The target is a bacterial rhodanese domain-containing protein, and the binder is a 75-residue minibinder.

Target sequence: MKLGYTDVYCFRGGIPEWRSFSYPMVVNEASMKMRIKKLKPKKLAKLMKKTDIFVVDVRPKDFKRDSSFIIGSIHCPLLDLTERYHEFPKDKQIVLTDWAMRQSPLAAKYLINEGYPVIGVLKGGIERWKHDNLPVENR

Starting binder: MSLEVNLDGVKYRLSDFPITKEEGSGDRKAFYLGDFILVYKNGTVLIFHRDKIYTMPKEYAKEFLEKLEKLEKAQ

Structure prediction before any mutation:
């Protein structure tokens, strides 16, 4: 195991600077270039009537603000996504959602990088979907 | 204690942020702090930060998790 170090503190008089370790991280370069489409709620609802869309909700397991879900959607919190993604169909169009679209674009990028056919995220999340009076089920 | 990561040449001291939520147990855990979501799964660390996804080299993942858990206990 190789240890990295980052900061060195120098006293006046030339005493060696102290350094602390900063963990290196490697960015997923494909994720930096991806543009994730944002599907308006009514557009997604229309697509779901025509096509078998696989909708994934990535809200935390204990999201207390709201317990409603798009009918037929799969609840897969981000914690579970990195393990459960292999269970998702590769032959169906995938849309991700959450409460207000803060986390769903990241989840979409992750799945696209794993080779899944993500067509977008729900614009405005479940919050906007409900504001538009589109159907949900409580869970 | 100090726990830092380097994201695209920018150093973030994770110890400056309270852990506001955690999920999971054992070899599958998630930690929510500041604008970061840290996911540990089977010896691999992912960090979701803003619009980017980062992976930690495997040789650091276990030590990083141990320090992160100590940070959590100290809060």
């Amino acid at each position: 195991m190789k240890l990295g170090y980052t900061d060195v503190y120098c006293f006046r008089g030339g005493i060696p600077e102290w350094r602390s370790f900063s963990y290196p991280m490697v960015v997923n370069e494909a994720s930096m270039k991806m543009r994730i489409k944002k599907l308006k709620p009514k557009k997604l609802a229309k697509l779901m009537k025509k096509t078998d869309i696989f909708v994934v909700d990535v809200r935390p397991k204990d999201f207390k603000r709201d317990s409603s879900f798009i009918i037929g959607s799969i609840h897969c919190p981000l914690l579970d996504l990195t393990e459960r993604y292999h269970e998702f169909p590769k032959d169906k169009q995938i849309v991700l959602t959450d409460w207000a679209m803060r986390q769903s674009p990241l989840a979409a990028k992750y799945l696209i990088n794993e080779g899944y056919p993500v067509i977008g995220v729900l614009k405005g999340g479940i919050e906007r979907w409900k504001h538009d009076n589109l159907p949900v089920e409580n869970r | 204690m100090s726990l830092e990561v380097n994201l695209d040449g920018v150093k973030y001291r994770l110890s400056d942020f309270p852990i506001t939520k955690e999920e999971g147990s054992g070899d599958r855990k998630a930690f929510y702090l500041g604008d970061f979501i840290l996911v540990y799964k089977n010896g691999t660390v992912l960090i979701f930060h803003r619009d980017k996804i980062y992976t930690m080299p495997k040789e650091y993942a276990k030590e990083f998790l141990e320090k992160l858990e100590k940070l959590e206990k100290a809060q």

The site includes a target loop running from S20 to N28, the helical S31 and M32, and a loop at P60 to D62. It also takes in helical residues from L78 to E83 and from Q103 to Y110. All structures and binding outcomes here were computed, not measured. Every mutation was made in the binder, on the current lead, meaning the best design up to that point.

## Variant 1

D8→I, L46→K and F64→H were expected to weaken binding. They lay in a loop, strand 6 and helix 1, respectively. Neither the starting design nor the variant had a reliable pose on the target, so contacts could not explain the loss.

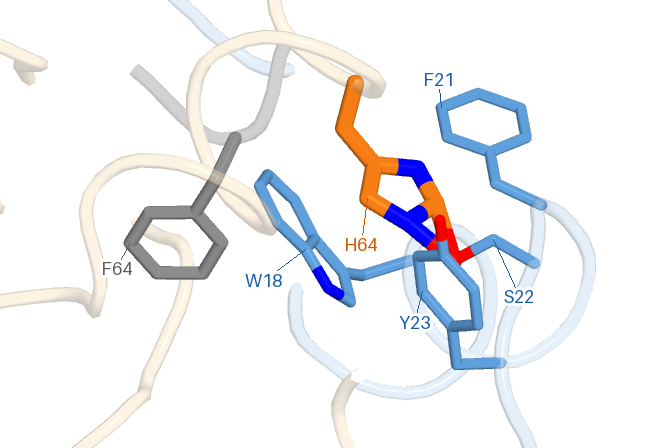
F64→H near target W18, F21, S22 and Y23, with the old binder laid onto the new pose (old side chain gray, new orange, target blue). Dashes in these pictures mark polar contacts in a single prediction; the text counts only contacts that most of the models share.

## Variant 2

The variant with K29→I in strand 4 and E63→Y in helix 1 showed reduced predicted binding. Both mutations replaced a charge with a less polar group, but the pose remained too uncertain to interpret.

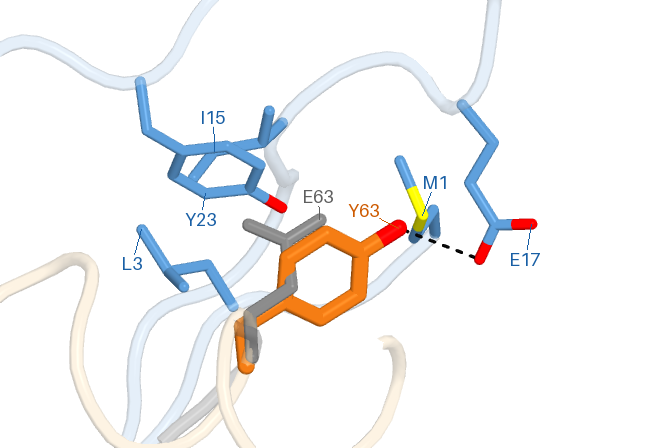
E63→Y near target M1, L3, I15, E17 and Y23, with the old binder laid onto the new pose.

## Variant 3

V5→I, in strand 1, roughly matched the current lead in predicted binding. The slightly larger residue made a backbone hydrogen bond to target S22, but with no clear benefit, it was not kept.

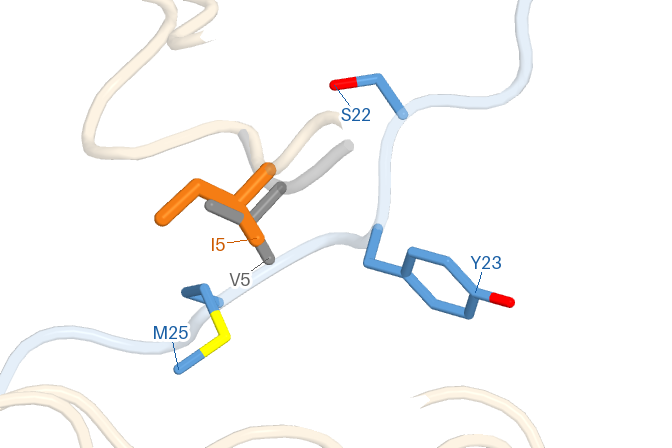
V5→I with target S22, Y23 and M25.

## Variant 4

Introduced into a loop of the current lead, D51→T produced a large predicted gain in binding. The binder now had a defined pose, with T51 making a backbone hydrogen bond to target K109. Since a negative charge was removed near a lysine, simple charge attraction was an unlikely explanation. Threonine may instead have suited the loop's shape or been easier to shield from water. This became the current lead.

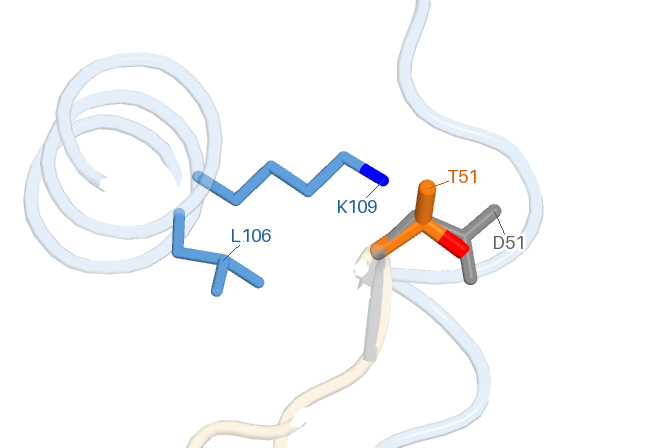
D51→T with target L106 and K109.

## Variant 5

N6→F, F48→V and T55→I amounted to a major downgrade in predicted binding. N6 in strand 1 had paired its backbone with target Y23 and M25, and T55 in strand 7 with target V26. F48 in strand 6 had rested against target L106. With all three changed, the binder had no dependable pose, and no single mutation could be blamed.

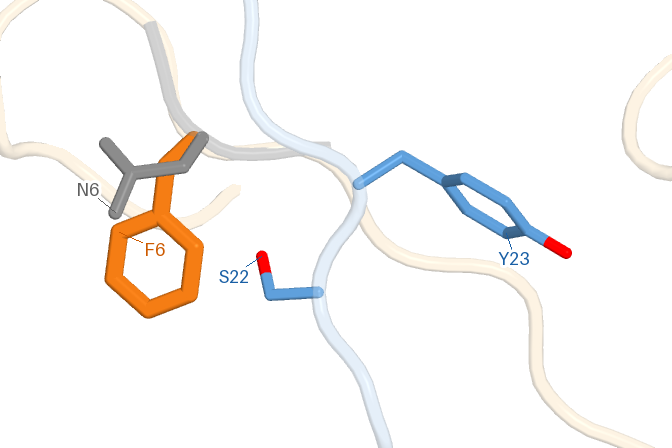
N6→F near target S22 and Y23, with the variant laid onto the earlier design's pose.

## Variant 6

With V5→I and A30→G in place, modelled binding was much stronger. I5, like valine before it, only grazed target S22, Y23 and M25. In strand 4, A30 had packed against target L79, which glycine hardly reached. Binder E22 and Y32 now met L79, although E22 also came near the like-charged target D62, and binder K21 lost its salt bridge to D62.

Removing a methyl group may have let the sheet settle around L79. V5→I had been neutral in the starting design, but A30→G was never tested alone. Both were carried forward.

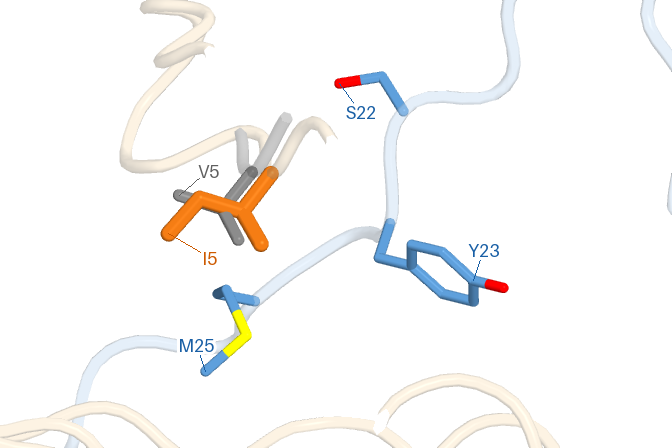
V5→I with target S22, Y23 and M25.

## Variant 7

K52→I and M56→I were expected to weaken binding greatly. K52 in strand 7 had contacted target V27 and M32, while isoleucine kept only M32. The loop residue M56 had contacted target Y23 and M25, while isoleucine kept only M25. Binder E4 also lost its hydrogen bonds to target S22 and Y23. Long, flexible side chains probably spanned these surfaces better than short, branched ones.

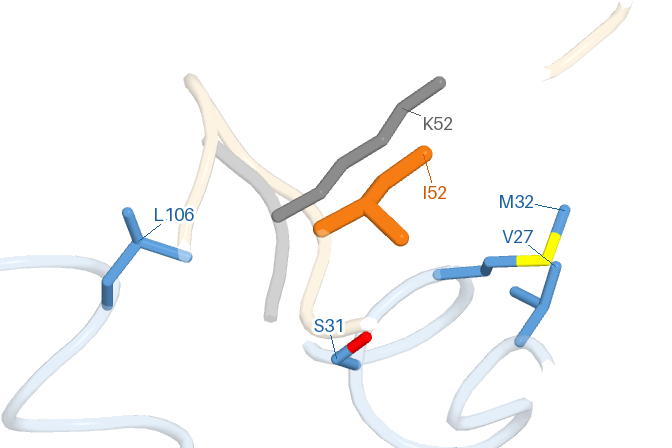
K52→I with target V27, S31, M32 and L106.

## Variant 8

The N6→E, F17→M and K41→H variant showed improved predicted binding. E6 preserved the backbone pairing with target Y23 and M25, and loop position 17 made no lasting contact before or after. In strand 5, H41 gave up lysine's salt bridge to target E83, but still packed against it and hydrogen-bonded to target T82. Binder S25 gained a hydrogen bond to E83. This polar network may have outweighed the lost ion pair, though no mutation was isolated. All three joined the current lead.

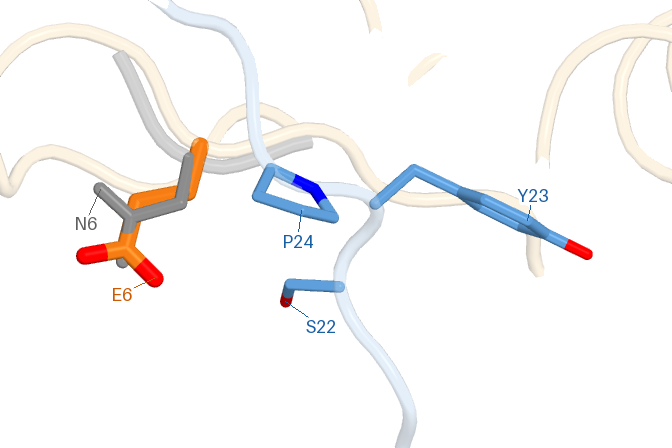
N6→E with target S22, Y23 and P24.

## Variant 9

R50→Q left the variant about level with the current lead in modelled binding. Both residues merely brushed target L106, suggesting that the charge at this loop position mattered little. R50 stayed.

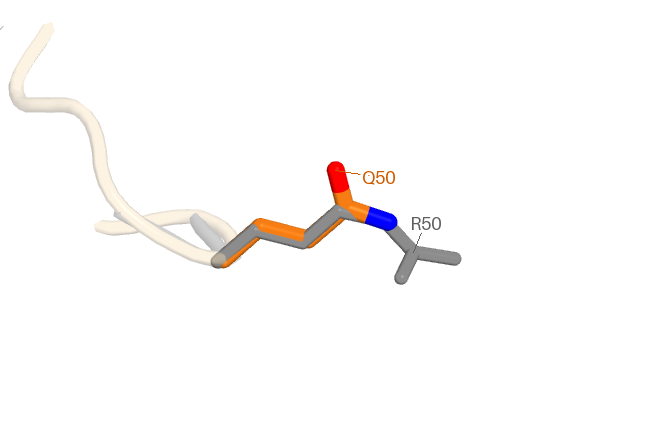
R50→Q, with no target residue close enough to be drawn.

## Variant 10

Introduced together, G30→I and E63→R produced a large predicted loss in binding. G30 had sat at the edge of target L79, and E63 had packed against and hydrogen-bonded to target Y23. The variant could not be placed reliably. Crowding near L79 or the charge reversal beside Y23 could have been responsible.

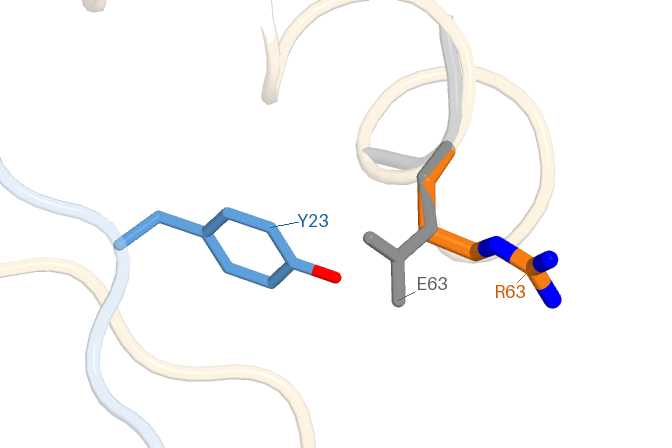
E63→R near target Y23, with the variant laid onto the earlier design's pose.

## Variant 11

L3→A, G30→P and Y54→A were a predicted downgrade to binding. The loop residue L3 had packed against target Y23, which alanine only skimmed. Y54 in strand 7 had covered target M25, V26 and V27, and alanine lost V26. P30 did contact target L79, but binder R28 no longer did. Trimming two large side chains likely left the target loop less well covered, and proline may have strained strand 4.

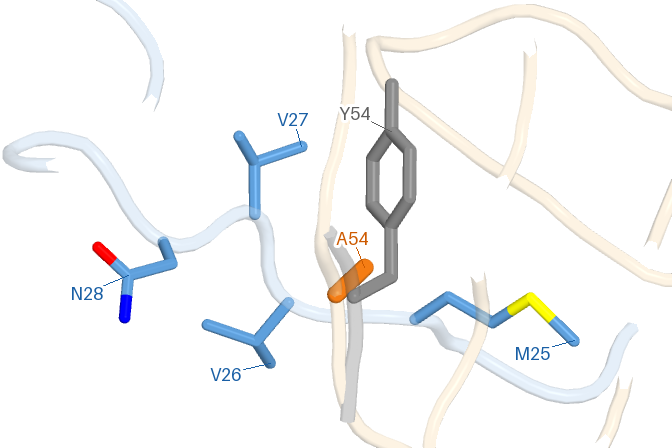
Y54→A with target M25, V26, V27 and N28.

## Variant 12

With L38→M in strand 5, modelled binding was weaker. Either residue made only marginal contact with target L79, so the effect seemed indirect. Binder H41 lost its contacts with target T82 and E83, and binder S25 its hydrogen bond to E83. Binder E22 reached target K61 but also approached the like-charged D80. Leucine may have held the sheet in position for these polar contacts.

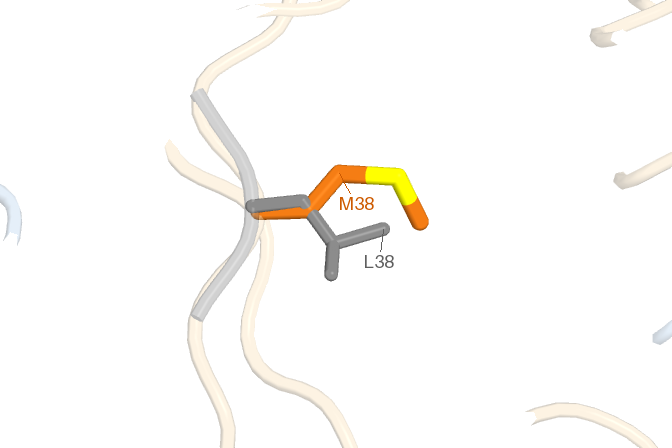
L38→M, with no target residue close enough to be drawn.

## Variant 13

F48→N and Y54→H were expected to weaken binding sharply. F48 had bridged target L78, L106 and Y110, whereas asparagine reached only L106. H54 kept target M25 and V27 but lost V26. Polar contacts also shifted, with binder R28 losing its salt bridge to target D80. Smaller, more polar residues were probably a poor match for these two hydrophobic patches.

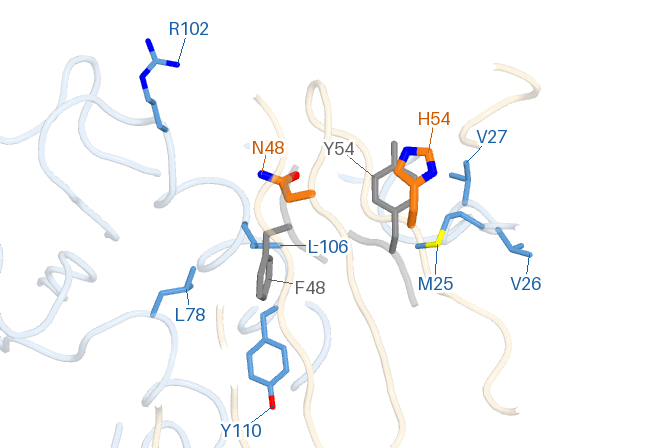
Y54→H and F48→N with target M25, V26, V27, L78, R102, L106 and Y110.

## Variant 14

The E6→Q, R50→L and M56→L variant showed greatly reduced predicted binding. Q6 kept the backbone pairing, L50 still just grazed target L106, and L56 still met target Y23 and M25. Binder R28 came away from target L79, while binder I5 and F64 gained contact with M25. These modest shifts did not explain so large a loss.

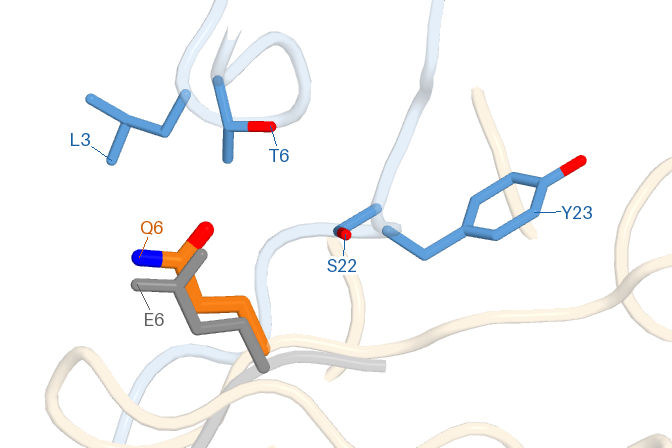
E6→Q with target L3, T6, S22 and Y23.

## Variant 15

E6→D, Y60→L and E63→Q left the current lead the better predicted binder. D6 retained the backbone pairing. In helix 1, Y60 had covered target F21, Y23 and P24, and leucine lost F21. Q63 kept the hydrogen bond to Y23 but no longer packed against it. Binder K11 and P57 also lost contact with the target loop, so a looser fit there plausibly contributed.

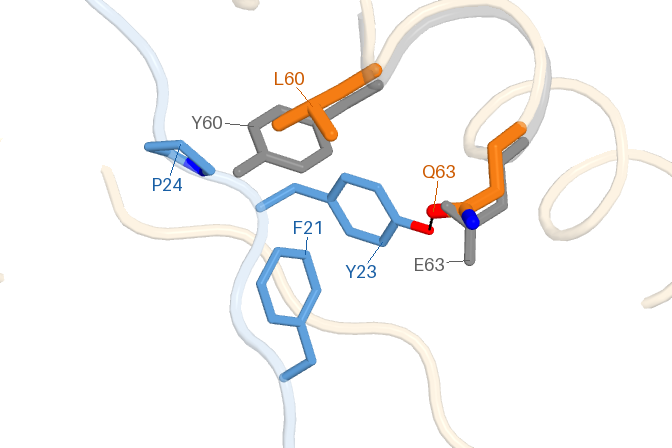
Y60→L and E63→Q with target F21, Y23 and P24.

## Variant 16

Introduced into the current lead, I37→Y, Y60→W and F64→L produced a large predicted loss in binding. I37 in strand 5 had fitted among target L78, L79 and Q103, while Y60 and F64 had both contacted target Y23. No trustworthy pose remained. Larger rings at 37 and 60 may have crowded the interface, or the ring at 64 may have been needed.

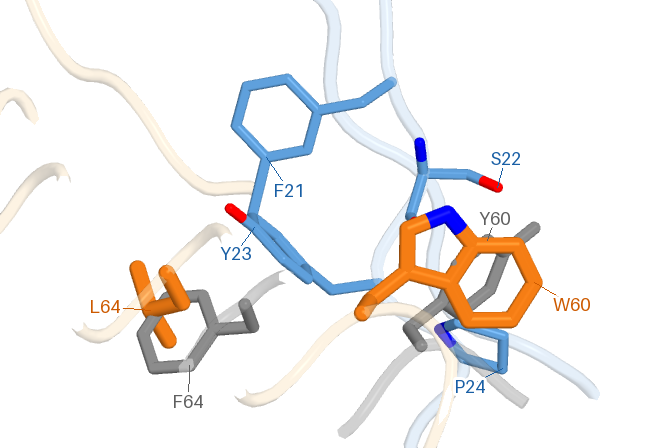
Y60→W and F64→L with target F21, S22, Y23 and P24.

## What the target wants

The best design was variant 8, carrying V5→I, N6→E, F17→M, A30→G, K41→H and D51→T. It had a confidently modelled interface and far better predicted binding than the start.

Final binder: MSLEIELDGVKYRLSDMPITKEEGSGDRKGFYLGDFILVYHNGTVLIFHRTKIYTMPKEYAKEFLEKLEKLEKAQ

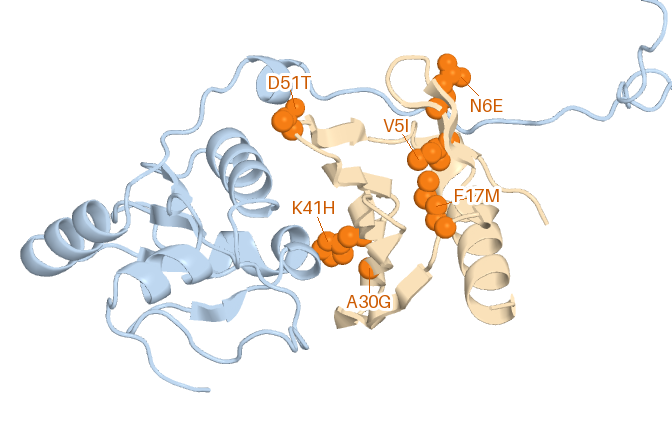
The final complex, with the target pale blue, the binder pale orange and side chains that differ from the start as orange spheres.

The predictions favored backbone pairing along the target loop: binder E4 and E6 with Y23 and M25, and binder I53 and T55 with N28 and V26. They also favored large side chains over that loop. Binder L3, Y60, E63, F64 and K67 surrounded target Y23, while the long K52 and M56 and the aromatic Y54 extended the cover to target M25, V27 and M32.

On the target helices, the models favored hydrophobic I37 and F48 against L78, glycine at binder position 30 beside L79, and threonine at 51 by K109. Polar S25, R28 and H41 served the target's D80, T82 and E83, apparently supported by binder L38.

The predictions argued against bulk at binder positions 30 and 37, smaller or more polar residues at 48 and 54, isoleucine at 52 and 56, and methionine at 38. Apart from L38→M, those warnings came from combined mutations, so they were less certain for any one position.